# A nanobody against an ArsR-type helix-turn-helix protein

We begin with a 118-residue nanobody that rests all three CDR loops on a patch of helix, strand and loop. Its target is an HTH arsR-type domain-containing protein from Gammaproteobacteria.

Here is the target: MSQFNEMNRHATAAASLLKALAHPERLMVLCQLVEGEKGVGELLARSQLGQSAFSQQLSVLKRQGLVRSRKVSQQIYYSLVSEAAADVLAALQTHFCHSENKESR

And here is the starting nanobody: EVQLVESGGGLVQPGGSLTLSCAASGSISRIALAAWYRQAPGKKRELVAGIWSGGLTFYADSVKGRFTISRDNAKNSVYLQMNSLRAEDTAVYYCAVRLSYDNVGLHWGQGTLVTVSS

Here is the predicted structure of the unmutated complex.
């Protein structure tokens, strides 16, 4: 009984992480943040979304605890803080970063 | 408190190699992210390479294919293998880490000088 309840809690946490990652724009943000902190303007410049829709995606990542933000003067910076997200990205990188396919998923 | 001590710097000819080491000590929880930065005279400090606790690595474009970062979690140590060194690699190299349970930024070492000159 306790092993089943522990397994259910683990599966719920893992699913929440995977749901936060399951979006092309969020994955692109996280891949950039793997390499260190980035300003929101730099992240937006590589996005296919408008500013409002892009901000919504950052909010999802922040609410799930995968990134943090800090404000310096008039600039907002984001950094990746989740080791679990970094591990998943590493696994995805092994299988997808050798492909130049457009995001057909 | 975390203390970082870099070593392995020195004078090397162009095309040569060096290995930098960084030992972390003190009140160490897990190192979530370890990185090497460098600062040349008159320039801003720049990222060189980083490695996450799960093994994911990343590199500045200027060093890709020449530098390799690695870590030994049991020893709380981080390494930078620098090959095919060029004059523009001359800088003070700094080790930096972020701990898993620390919401503050990076902890920094004091730096080790690398000079690439004939």
């Amino acid at each position: 009984m306790s092993q089943f309840n522990e397994m259910n809690r683990h599966a719920t946490a893992a699913a929440s992480l995977l749901k936060a990652l399951a979006h092309p724009e969020r994955l692109m943000v996280l891949c950039q943040l793997v390499e260190g902190e980035k300003g929101v303007g730099e992240l937006l410049a590589r996005s296919q979304l408008g500013q409002s829709a892009f901000s919504q995606q950052l909010s999802v990542l922040k609410r799930q605890g995968l990134v943090r933000s800090r404000k310096v003067s008039q600039q907002i910076y984001y950094s990746l803080v989740s080791e679990a997200a970094a591990d998943v990205l590493a696994a995805l990188q092994t299988h997808f970063c050798h492909s130049e396919n457009k995001e057909s998923r | 408190e975390v203390q970082l001590v870099e070593s392995g710097g020195g004078l090397v000819q162009p095309g040569g190699s060096l290995t930098l080491s960084c030992a972390a000590s003190g009140s160490i929880s897990r190192i979530a992210l370890a990185a090497w930065y460098r600062q040349a005279p008159g320039k801003k400090r720049e990222l060189v390479a980083g490695i996450w606790s799960g093994g994911l690595t990343f590199y500045a474009d200027s060093v890709k294919g020449r530098f390799t970062i690695s870590r030994d979690n049991a020893k709380n140590s981080v390494y930078l293998q620098m090959n095919s060194l060029r004059a523009e690699d001359t800088a003070v190299y700094y080790c930096a880490v972020r701990l898993s349970y620390d919401n503050v930024g990076l902890h920094w070492g004091q730096g080790t000088l690398v000079t690439v000159s004939s």

Numbering runs sequentially along each chain, with no antibody scheme. The structures and binding outcomes are all computational estimates, and none has been measured.

Look first at target E83, which forms a salt bridge with binder R30 and hydrogen bonds with binder S53 and S100. In CDR2, W52, L56 and F58 gather around target V34. In CDR3, R98 leans on target V81, and the backbone of N103 bonds to target R68.

## G54->H and F58->H

The mutant with G54->H and F58->H is predicted to bind far worse, so we drop it. In CDR2, G54 only grazes target D87, while F58 covers target V34 and E35. Polar histidine may cover them poorly, but without a reliable pose we cannot blame either change alone.

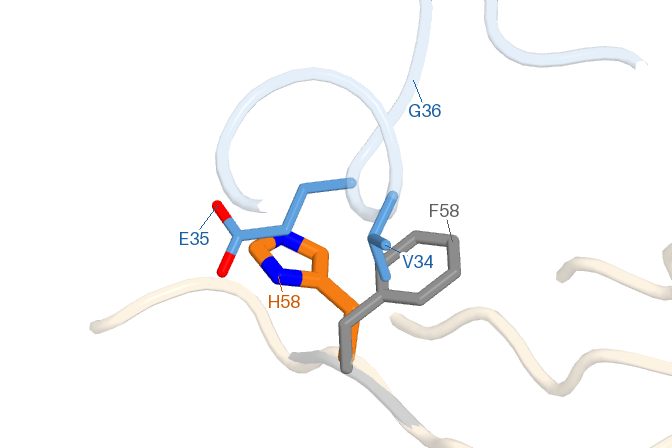
F58->H laid onto the earlier pose near target V34, E35 and G36, with the old side chain gray, the new orange and the target blue. In every panel, a dashed line is a polar contact in that particular model; a bond that most other predictions lack is treated as absent in the text.

## L33->R and G105->E

With L33->R and G105->E we expect a better binder, and both carry forward. In CDR1, L33 has no lasting contact, whereas the longer arginine hydrogen-bonds to the backbone of target E35. In CDR3, position 105 gives up a faint touch on target R68.

The pose also shifts: framework L47 meets target E35, and binder R98 trades packing on target V81 for a bond to the target's L80 backbone. The new arginine plausibly helps, though it is not tested alone.

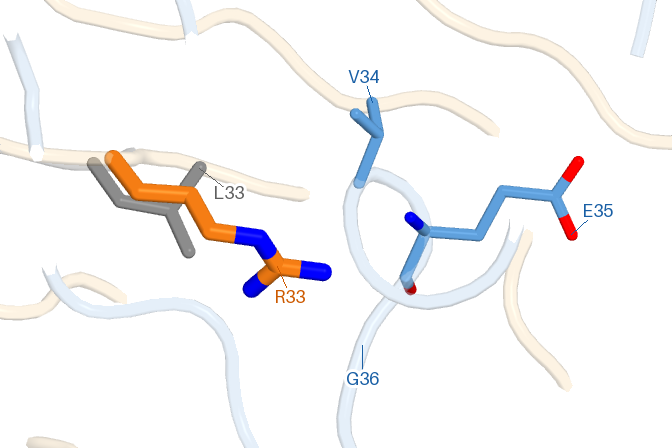
L33->R beside target V34, E35 and G36.

## R98->E and V104->P

Against the best design so far, the mutant carrying R98->E and V104->P loses predicted affinity and is set aside. Proline settles against target R68, which valine only brushes. Glutamate, however, cannot donate arginine's hydrogen bond to the target's L80 backbone, which may outweigh that packing.

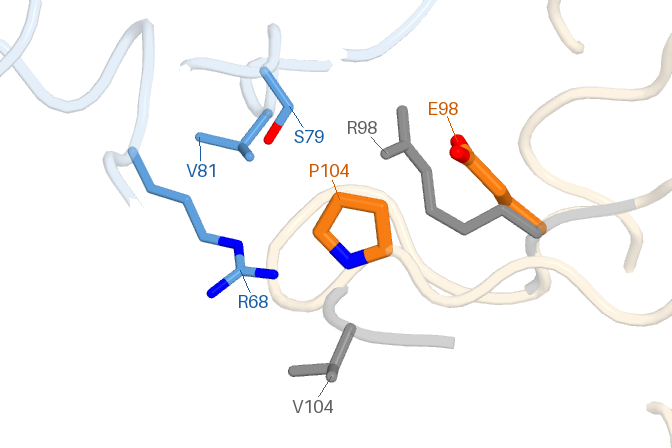
V104->P and R98->E near target R68, S79 and V81, with the old binder laid onto the new pose.

## S53->N and R98->Y

Introducing S53->N and R98->Y is predicted to lower binding sharply, so neither stays. Two hydrogen bonds are at stake, from binder S53 to target E83 and from binder R98 to target L80. The mutant cannot be placed with confidence, so their fate is unclear.

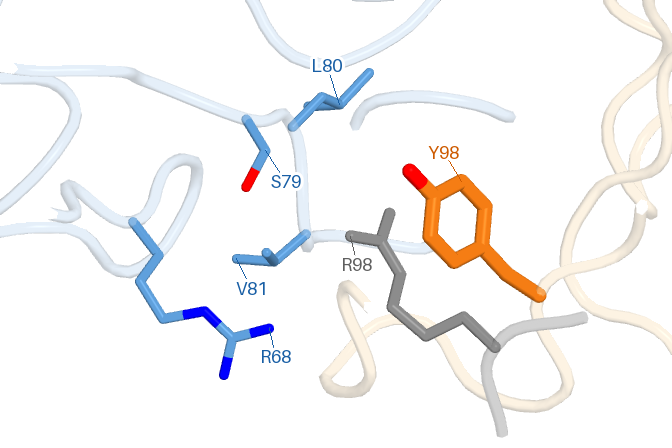
R98->Y with target R68, S79, L80 and V81.

## R98->W and S100->K

With R98->W and S100->K, modelled engagement falls steeply, and we discard both. These CDR3 changes replace hydrogen-bond partners of target L80 and E83. Lysine might seem a match for glutamate, but it is much longer than serine, and no dependable pose shows whether it fits.

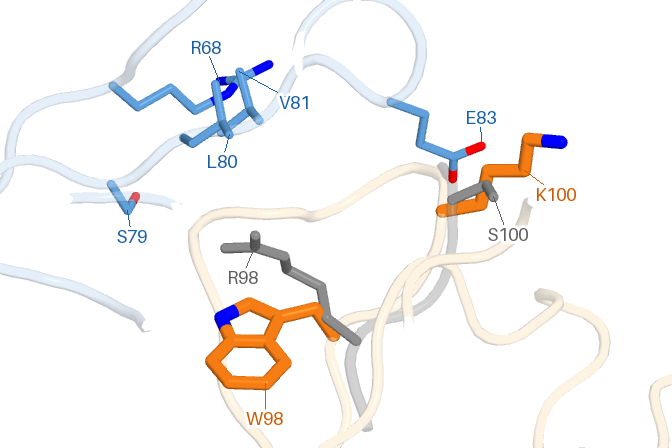
R98->W and S100->K with target R68, L80, V81 and E83.

## R33->L, R98->Q and V104->P

The mutant with R33->L, R98->Q and V104->P is computed to bind much worse and is dropped. The arginines' bonds to the backbones of target E35 and L80 vanish, binder W52 slips off target L80, and proline merely skims target E37 and R68. Losing both anchors probably matters.

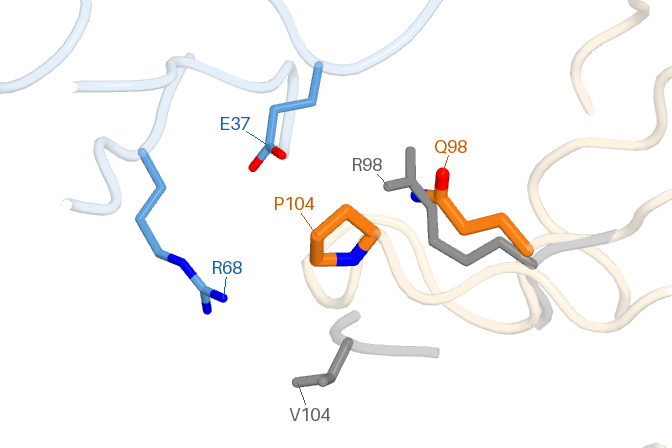
V104->P and R98->Q near target E37 and R68, with the old binder laid onto the new pose.

## R98->Y

For R98->Y alone, the prediction is a worse binder, so arginine stays. Tyrosine loses the bond to the target's L80 backbone and finds no stable substitute, and the pose moves. This suggests that a long, flexible donor suits the spot better than a rigid ring.

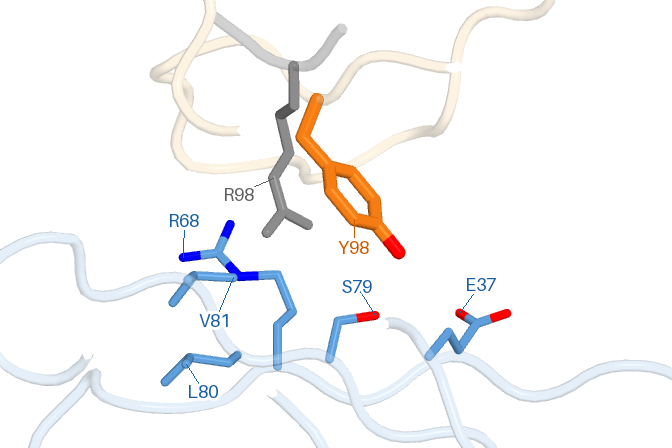
R98->Y among target E37, R68, S79, L80 and V81.

## W52->Y and F58->Y

Compared with the best design so far, W52->Y with F58->Y shows a large loss of predicted affinity, and we keep neither. Binder W52 bonds to the backbone of target V34 and lies against target V34, L80 and A86, while F58 covers target V34 and E35. Both positions remain aromatic, yet no convincing pose emerges to explain the loss.

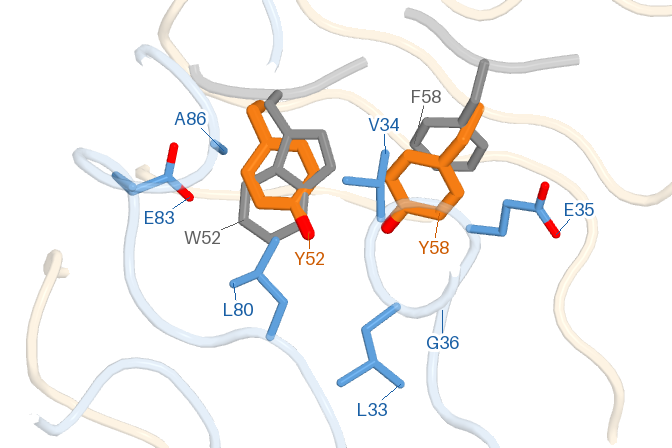
W52->Y and F58->Y with target V34, E35, L80 and A86.

## D102->R

Introducing D102->R is predicted to raise binding, and we carry it forward. This CDR3 position goes from no persistent contact to a hydrogen bond between its backbone and target R68. Since any residue has that backbone, the benefit may come from loop shape, or from trading negative for positive charge at a site with several acidic residues.

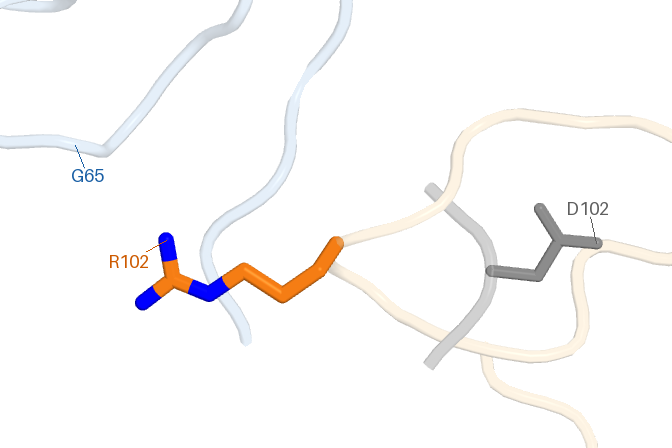
D102->R near target G65, with the old binder laid onto the new pose.

## I28->V, W52->Y and L99->V

With I28->V, W52->Y and L99->V, computed engagement stays about level, and the changes are not adopted. Binder positions 28 and 99 make no regular contact before or after. Y52 preserves tryptophan's bond to the target's V34 backbone and its packing against target V34 and L80. Tyrosine therefore seems acceptable here, which casts suspicion on F58->Y in the earlier pair.

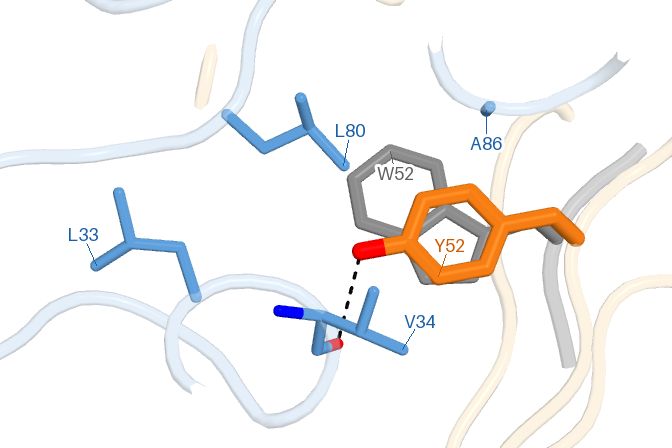
W52->Y with target L33, V34, L80 and A86.

## Y101->L

The Y101->L mutant is predicted to bind far worse, so we leave it. In the best design so far, this CDR3 tyrosine spreads across target V81, S82, E83 and A86. The smaller leucine reaches only V81 and E83, and the lost coverage may be costly in this setting.

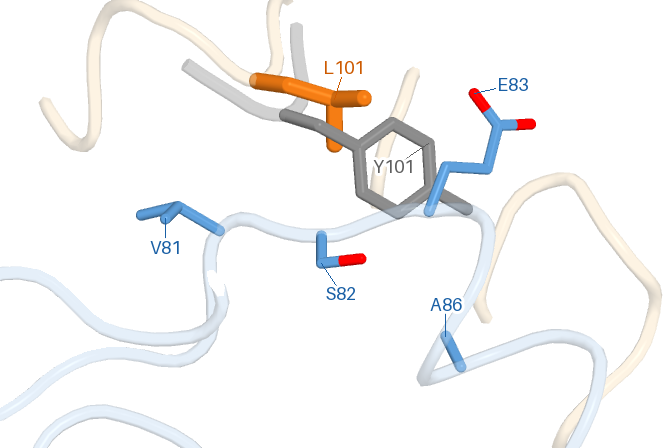
Y101->L against target V81, S82, E83 and A86.

## W52->Y, Y101->L and V104->P

Together, W52->Y, Y101->L and V104->P give a better predicted binder, and all three carry forward. Y52 keeps tryptophan's contacts and adds target A86, which position 101 releases along with target S82. Proline gives up valine's packing on target R68 and S79, and binder R98 loses its bond to target L80.

These contacts do not readily explain a gain. Perhaps Y52 compensates for the smaller leucine while proline stiffens CDR3. Notice that the same leucine fares very differently in different company.

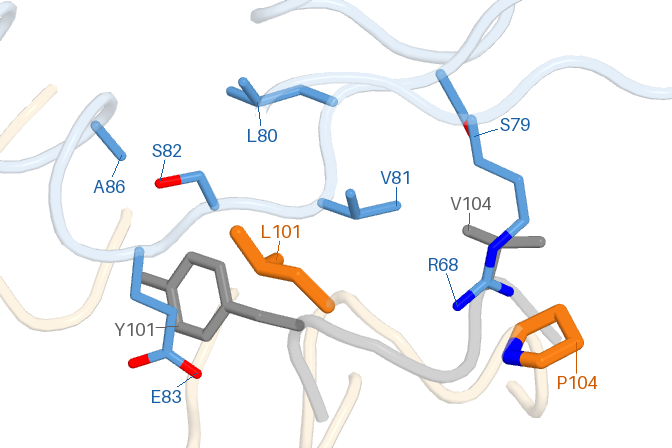
Y101->L and V104->P with target R68, S79, V81, E83 and A86.

## R33->Y, Y52->W and F58->V

Relative to the best design so far, the mutant carrying R33->Y, Y52->W and F58->V loses much of its expected affinity and is dropped. All three outgoing residues touch target V34, and R33 and F58 also hold target E35. Disturbing that cluster may be the cause, though we have no trustworthy pose.

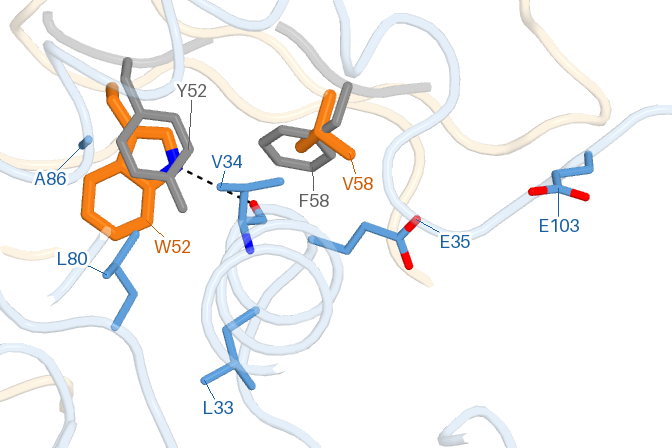
Y52->W and F58->V with target V34, E35, L80 and A86.

## Y52->W and R102->E

Introducing Y52->W and R102->E greatly lowers predicted binding, so neither is kept. Tryptophan returns to the position facing target V34, L80 and A86. Glutamate reverses the charge of R102, which rests on target V81 and bonds through its backbone to target R68. The reversal is a reasonable suspect, but the pose is too uncertain to tell.

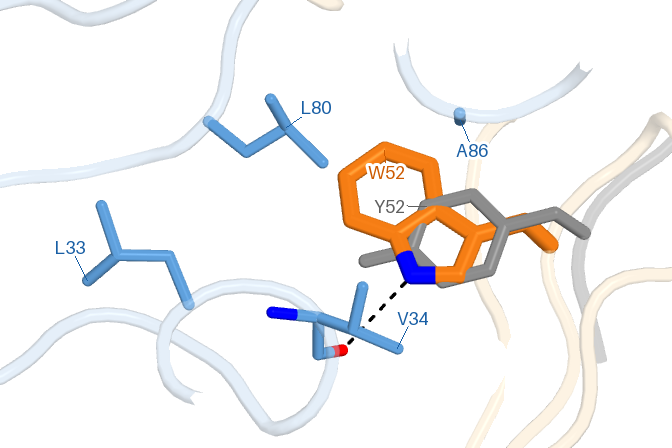
Y52->W beside target L33, V34, L80 and A86.

## L101->F and R102->D

With L101->F and R102->D, modelled engagement weakens greatly, and we discard the pair. Phenylalanine regains target S82 and A86, and binder R98 recovers its bond to target L80. Meanwhile binder Y52 leaves target A86, and binder T57 loses a hydrogen bond to target Q93. Aspartate retains the backbone bond to target R68 but not the packing on V81. Competition for A86 and the negative charge could both contribute.

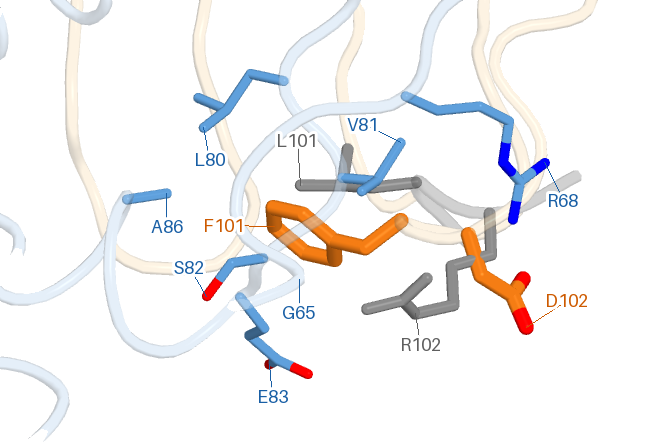
L101->F and R102->D with target R68, V81, S82, E83 and A86.

## R102->K

The R102->K mutant shows no real predicted gain or loss, so arginine remains. Lysine keeps the backbone bond to target R68, shedding both the packing on target V81 and the close approach to R68's like charge. Those effects may cancel.

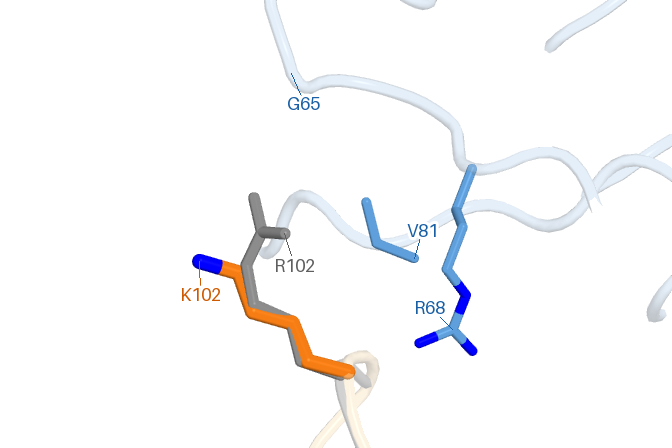
R102->K with target G65, R68 and V81.

## What this target wants

The best design overall carries L33->R, W52->Y, Y101->L, D102->R, V104->P and G105->E. It is predicted to bind far better than the start, with moderate confidence in its interface.

Here is its sequence: EVQLVESGGGLVQPGGSLTLSCAASGSISRIARAAWYRQAPGKKRELVAGIYSGGLTFYADSVKGRFTISRDNAKNSVYLQMNSLRAEDTAVYYCAVRLSLRNPELHWGQGTLVTVSS

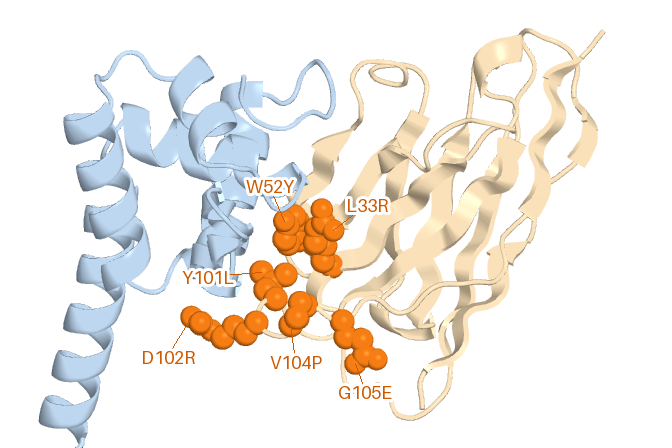
The whole final complex, target pale blue and binder pale orange, with side chains that differ from the start as orange spheres.

Around target V34 and E35, the predictions favor binder R33 donating hydrogen bonds to the backbone, an aromatic donor at 52, and phenylalanine at 58, supported by L47. Binder L56 and T57 lie along the target helix bearing A90 and Q93, and binder R30 pairs with target E83, though these three binder residues are never varied.

Near target V81 and R68, the predictions favor arginine or lysine at binder position 102, and keeping arginine at 98, even though its bond is absent from the final model. Leucine at 101 is favored only alongside Y52 and P104.

They argue against an acid at 102, against shrinking Y101 to leucine on its own, and against replacing R98 or F58, although F58 is only ever changed along with other residues.